The starting design was a 118-residue nanobody that sat against its target, a nucleic acid-binding protein from Salinibacter, using CDR2, CDR3 and one face of its framework. The structures described here were predicted, and every effect on binding was inferred from them without measurement.

Target sequence: MNARPVAVYDANVLYPAQLRDLLLRLVMEDLVRPHWSDDIHDEWTRNVHSDRPNVTWDDLEYTRGEMDRAFSDARVEGHQGRLESLSLPDPTDRHVLAVAIHVGANYIVTFNLDDFPAAQLEPHGVKAIHPDGFASLLMDRDREEFIEAAAGHRGSLRKPPLSVNEYLDVLRNSGLEVTTQRLEEHRIRL

Starting nanobody sequence: QVQLVESGGGLVQAGGSLRLSCAASGSISSNYYMGWYRQAPGKQRDFLAVIYSNDMTLYADSVKGRFTISRDNAKNTAYLQMNSLKVEDTAVYYCAAIRNGYNAPRYWGQGTQVTVSS

This is the structural model for those sequences.
Amino acid sequence: MNARPVAVYDANVLYPAQLRDLLLRLVMEDLVRPHWSDDIHDEWTRNVHSDRPNVTWDDLEYTRGEMDRAFSDARVEGHQGRLESLSLPDPTDRHVLAVAIHVGANYIVTFNLDDFPAAQLEPHGVKAIHPDGFASLLMDRDREEFIEAAAGHRGSLRKPPLSVNEYLDVLRNSGLEVTTQRLEEHRIRL
Amino acid sequence: QVQLVESGGGLVQAGGSLRLSCAASGSISSNYYMGWYRQAPGKQRDFLAVIYSNDMTLYADSVKGRFTISRDNAKNTAYLQMNSLKVEDTAVYYCAAIRNGYNAPRYWGQGTQVTVSS
């Protein structure tokens, strides 16, 4: 019995478009059960809008709507009642842990590991994990399915199409150093 | 500004062990993680291992099970314990400081030579 990892995607791993697309592709290939909330959506969309002047609110609202439509069980509500019982270095991150507890997640996927100390997460059975570590964990669990997901991801990028080298550079620049090095061994399948 | 200084390289027979150290001087903020890379002659620099602030580790497949990364925050030092060394492990080994967020290394050490003889 191979239960899929249950993971909350923090706003900072949804912020970069290419990393977001890969993480969602892994959900489409049934490698992970993802979760997020309106609080998480609000955070990443606000940050993209602030940082990328040519991305409109209409674009961002469309994208978050498509995520919720495609992954209808991912969006969590009702977690906010836990916020005051939680302690994290930054109180504005409590909502992410609250989502994780609410759904019984195994992981919070985040670049900001210091914001989720093990001492605060371990009582709830949750681990914070860097997106490269998470991708590598999924590849370890289901290597062939992961490679097929990455190949499908590259193949879906048509404006413009990316060569294998360009695709691997996109992943590397998205913070997936180890995963990219491991995929290099399988480049003819990408 | 951060300087990284590797030590512990040298000549070792195949099957042997070495422990590399990387001392960081200057201020290393919590915005950086430590990693190890290597470069064999005529090859690109390869990722080996990283240790994150929560002590989670990642390894390249080529060294998983043989190498162990660790750190001592009080000494501002990262370590790479290398066991069961093979001739193909011969390379210059580099310490790197990796910026929180996107994982591009920002600081490199000058490197330490590891040579594995048969």

Residues were numbered sequentially along each chain, not by an antibody scheme. In CDR2, Y52 lay against target L113 and H130, M56 against target I129, and L58 against target G133 and V178, while S53 and N54 made hydrogen bonds at the edge of this patch. Framework residues Y37, F47 and D61 met the target helix bearing E177, V178, Q181 and R182. From CDR3, Y102 reached target P16, F111 and S174. Each mutant was compared with its parent, the best design up to that point.

The CDR2 substitution L58A was predicted to impair binding. In the parent, the leucine rested on target G133 and V178, and the mutant could not be placed reliably. Glycine leaves the helix surface open for a partner's side chain, and alanine was probably too short to cover it. The starting design remained the parent.

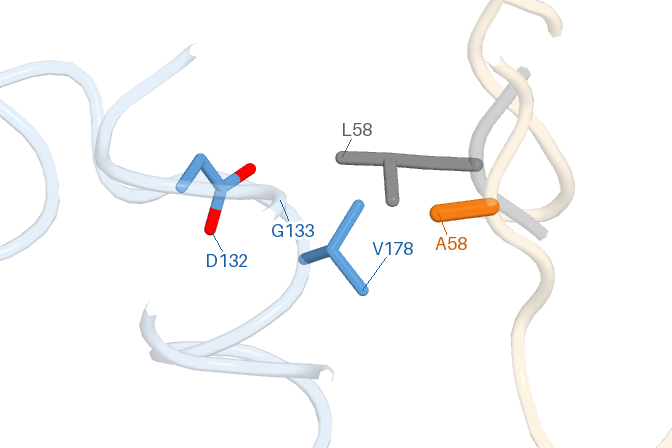
L58A near target D132, G133 and V178, with the old side chain in gray, the new one in orange and target residues in blue. In every panel, a dashed line is a polar contact in that particular model; the text follows the consensus of the predictions, so the two can differ.

S53R, also in CDR2, was predicted to impair binding and was not kept. The serine had formed a hydrogen bond with target D114. Although arginine could in principle pair with that aspartate, no dependable complex emerged, suggesting that the long side chain did not fit where the small hydroxyl had.

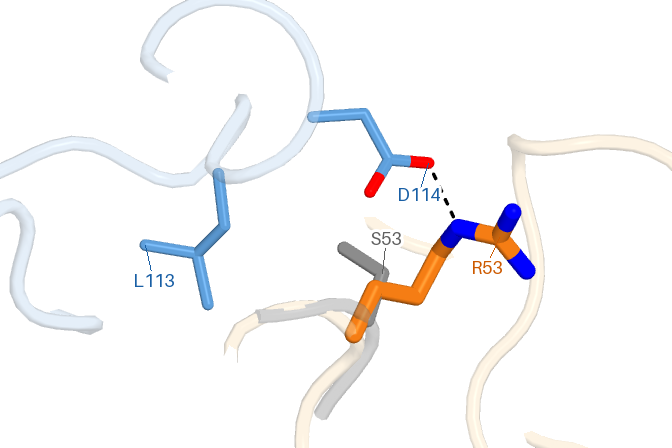
S53R beside target L113 and D114.

For Y52N/N103K, spanning CDR2 and CDR3, the prediction was severely impaired binding. Binder Y52 had covered target L113 and H130, whereas binder N103 only grazed target G175 and E177. The mutant's position on the target was uncertain. Loss of the aromatic ring was a plausible cause, but its effect could not be separated from that of the lysine. Neither substitution was retained.

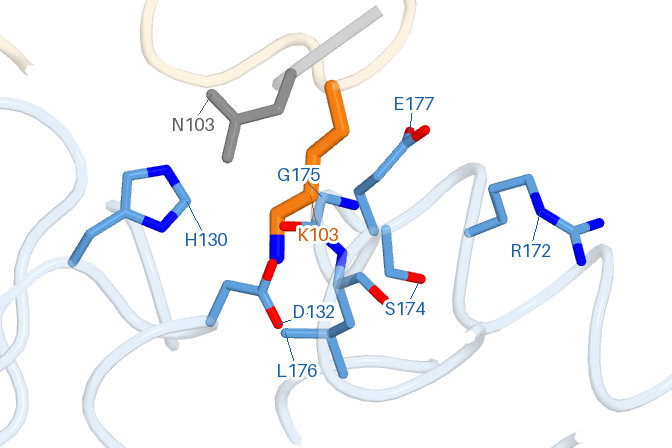
N103K laid onto the parent's pose, with target residues including H130, G175 and E177.

N54Y in CDR2 was predicted to impair binding greatly and was dropped. The asparagine had made a hydrogen bond to the backbone of target A128, in a strand, and the tyrosine mutant had no well-defined binding mode. A short amide suits an exposed strand backbone, and the much larger ring presumably could not reproduce that close approach.

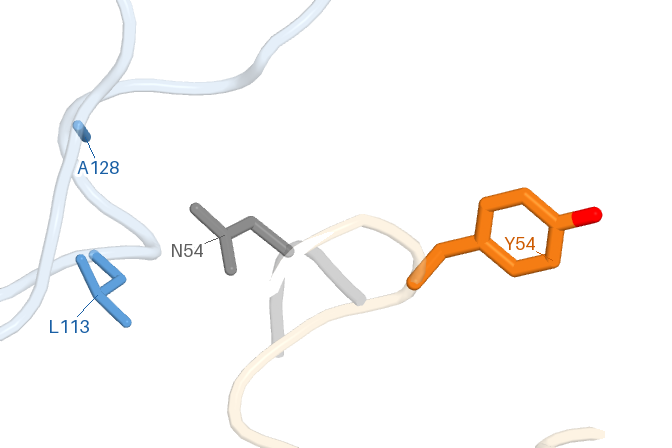
N54Y superimposed on the parent's pose, next to target L113 and A128.

With L58E, binding was predicted to be strongly impaired, and the parent was unchanged. Glutamate replaced the leucine that lay on target G133 and V178, and no trustworthy placement was found. This surface offered nothing to offset a buried negative charge, and target D132 was nearby. Together with L58A, the result pointed to a need for nonpolar bulk.

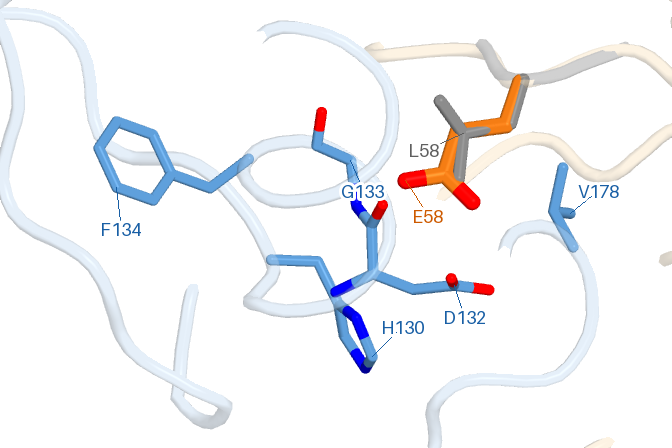
L58E laid onto the parent's pose, among target residues including D132, G133 and V178.

The CDR3 substitution N100F was predicted to impair binding sharply and was set aside. The asparagine had only brushed target F111. Phenylalanine might have stacked on that ring, but the model did not settle on a convincing complex. The parent's slight contact did not explain so large a loss.

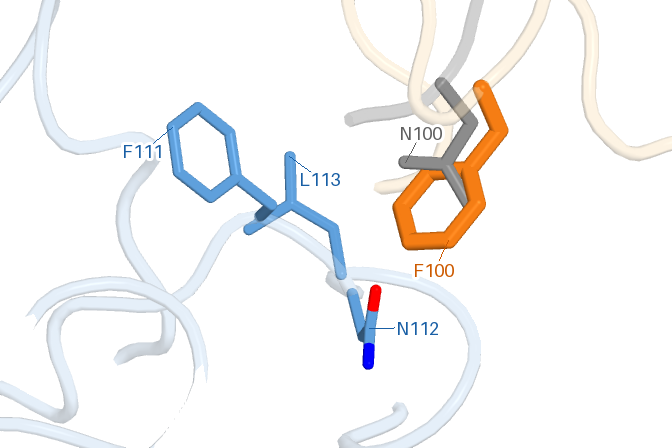
N100F near target F111, N112 and L113.

Y52F/R106T, in CDR2 and CDR3, was predicted to improve binding, and this mutant became the parent. Without the hydroxyl, binder F52 kept the contact with target H130 and exchanged target L113 for G133. Binder R106 had made no consistent contact, while T106 lightly touched target E177.

The nanobody also shifted on the target. Its CDR1 residue Y33 gained a hydrogen bond to target D132, and its Y37 moved from target E177 to Q181. Binder F47 lost a backbone hydrogen bond to target Q181 but came to rest against R182. This comparison alone could not assign the gain to either substitution.

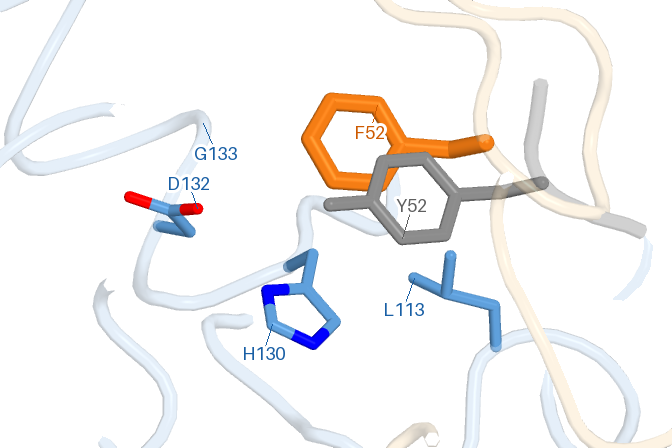
Y52F with target L113, H130, D132 and G133.

G101Y in CDR3 was predicted to improve binding substantially and was carried forward. The glycine had made only glancing contact with target F111 and G175, whereas the tyrosine packed against F111. Binder Y33 also settled against target D132 and added a hydrogen bond to the backbone of target G175. The gain probably came from covering an aromatic loop residue with another ring, perhaps helped by a less flexible CDR3.

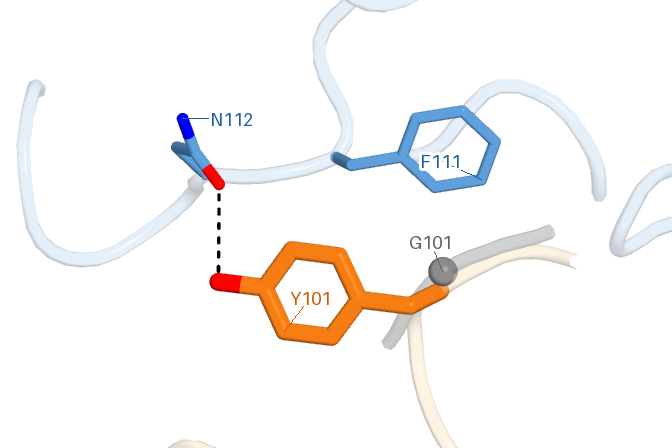
G101Y beside target F111 and N112.

The reversion F52Y was predicted to impair binding heavily, so phenylalanine stayed. Binder F52 had lain against target H130, D132 and G133. The tyrosine touched target L113, H130 and G133 and formed hydrogen bonds to D132 and the G133 backbone. However, binder Y33 lost its packing on target D132 and its bond to the G175 backbone. The restored hydroxyl may have disturbed Y33, at a cost that the new hydrogen bonds did not repay. This mutant isolated a preference for phenylalanine, at least with binder Y101 and T106 present.

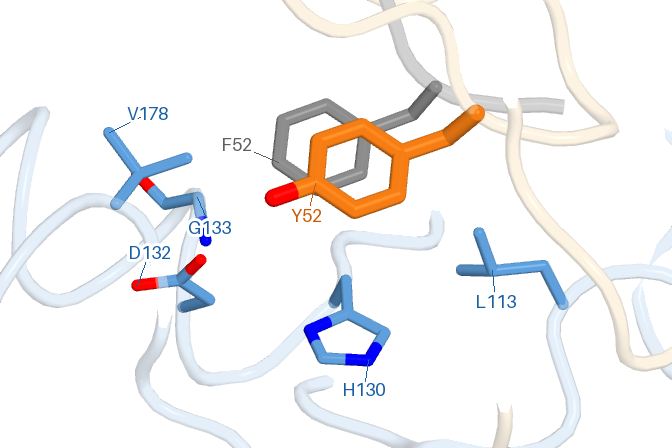
F52Y surrounded by target L113, H130, D132, G133 and V178.

For Y33H in CDR1, a large impairment of binding was predicted, and the parent was retained. The tyrosine had packed against target H130 and D132 and made hydrogen bonds to D132 and the G175 backbone. With histidine, the arrangement of the complex was unresolved. Although histidine is aromatic and polar, it was probably too short to reach the same partners.

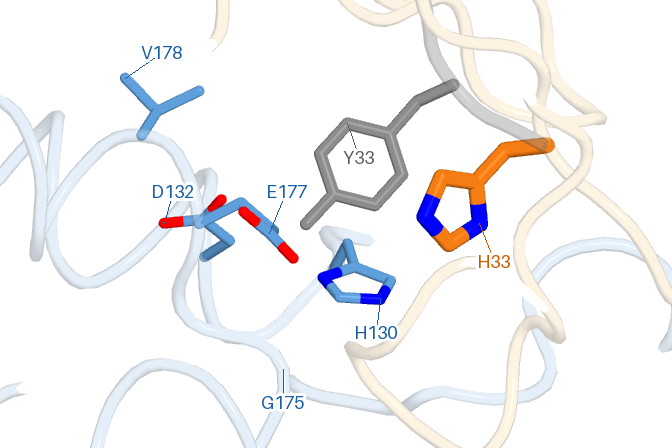
Y33H with target residues including H130, D132 and G175.

S53W was predicted to impair binding severely and was discarded. In this parent, the serine made only marginal contact with target L113 and D114, yet the tryptophan mutant could not be positioned with confidence. As with arginine, the likely explanation was a lack of room at this point in CDR2.

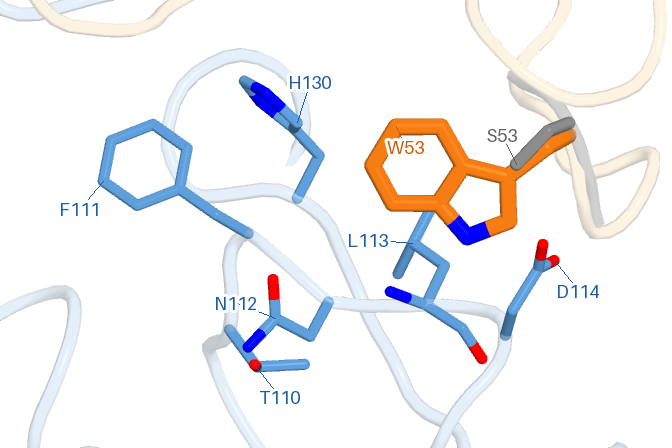
S53W overlaid on the parent's pose, near target residues including L113, D114 and H130.

The double mutant F52T/Y101L was predicted to show greatly impaired binding and was not pursued. It removed both the CDR2 ring lying on target H130, D132 and G133 and the CDR3 ring lying on target F111, and it yielded no reliable complex. The smaller, branched side chains probably covered these surfaces poorly, although their separate effects were unknown.

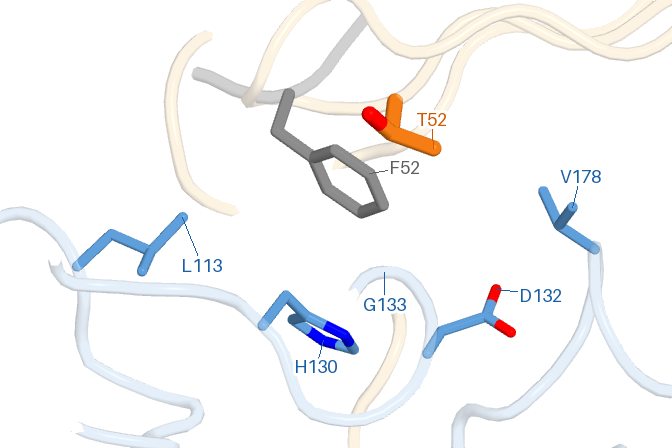
F52T with target residues including H130, D132 and G133.

I98R in CDR3 was predicted to leave binding essentially unchanged. The isoleucine had rested against target E177. The arginine made no salt bridge with that glutamate, instead contacting target G175 and forming a hydrogen bond to the backbone of target R172. Binder N100 also gained contact with target H130. The new interactions apparently only balanced the lost one, and isoleucine was kept.

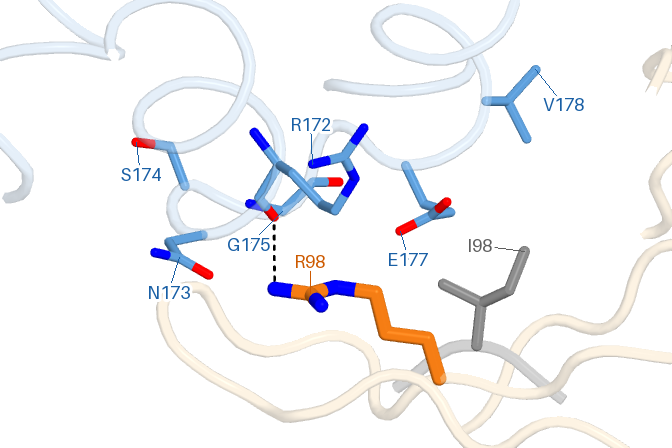
I98R near target residues including R172, G175 and E177.

Y33I was predicted to impair binding markedly, leaving the parent in place. Isoleucine still touched target H130 but lost the tyrosine's packing on D132 and its hydrogen bonds to D132 and the G175 backbone. Binder M56 took over from L58 against target G133, and binder R45 lost a backbone hydrogen bond to target Q181. Taken with Y33H, this suggested that the site needed both the reach of tyrosine and its hydroxyl.

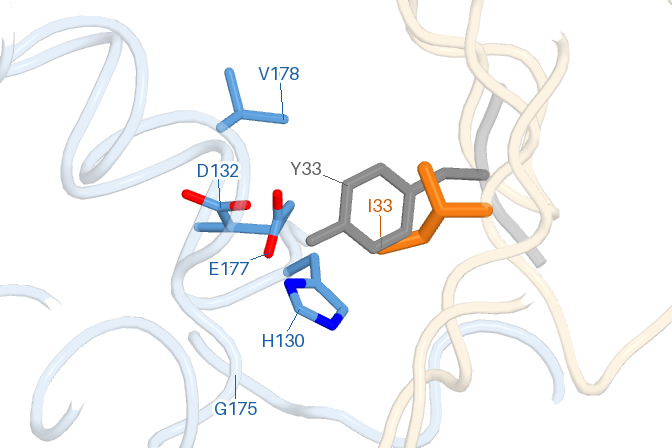
Y33I among target residues including H130, D132 and G175.

Y102P in CDR3 was predicted to improve binding and was adopted. The tyrosine had contacted target Y15, P16, F111 and S174. Proline gave up Y15 and P16, kept F111 and S174, and added N173 and G175. Binder N100 gained contact with target H130, while binder N103 lost its main-chain hydrogen bond with target N173. The compact, rigid ring may have held CDR3 closer to the end of the target helix.

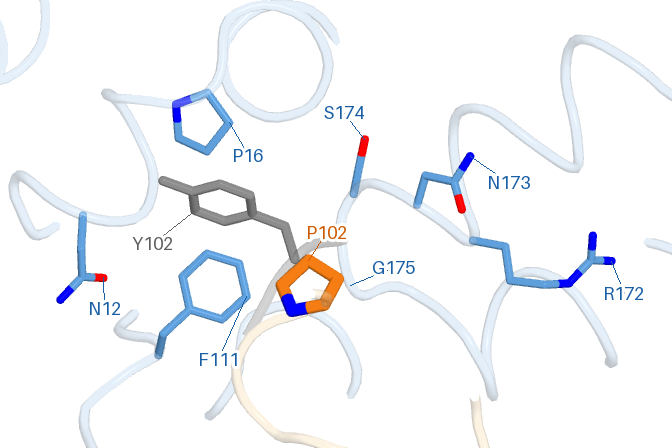
Y102P with target residues including P16, F111, N173, S174 and G175.

The best design overall was Y52F/G101Y/Y102P/R106T. It was predicted to bind far better than the starting nanobody, and its interface was modelled with confidence.

Final nanobody sequence: QVQLVESGGGLVQAGGSLRLSCAASGSISSNYYMGWYRQAPGKQRDFLAVIFSNDMTLYADSVKGRFTISRDNAKNTAYLQMNSLKVEDTAVYYCAAIRNYPNAPTYWGQGTQVTVSS

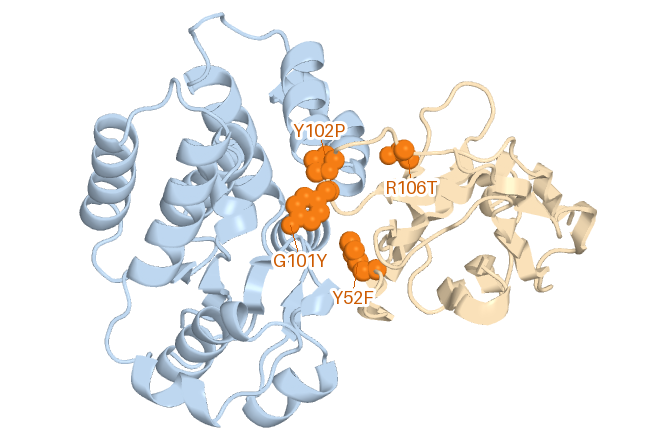
The whole final complex, with the target in pale blue, the nanobody in pale orange and the side chains that differ from the start as orange spheres.

The predictions favored aromatic coverage of the target surface around H130, D132 and G133, with tyrosine at binder position 33 to bond with D132 and phenylalanine at position 52. Beside these, they favored a nonpolar side chain such as leucine at binder position 58, over target G133. In CDR3, they favored tyrosine at position 101 against target F111, followed by proline against target N173 to G175. Small polar residues were preferred at binder positions 53, 54 and 100, with N54 bonding to the backbone of target A128 and N100 lying on target H130. Position 98 accepted either isoleucine or arginine. Binder Y37, F47 and T106 met the target helix from E177 to R182, although their individual contributions were not tested.

The changes to avoid, according to the predictions, were bulky residues at binder positions 53, 54 and 100, a short or acidic side chain at 58, replacement of the tyrosine at 33, and a hydroxyl on the ring at 52, even though it added hydrogen bonds.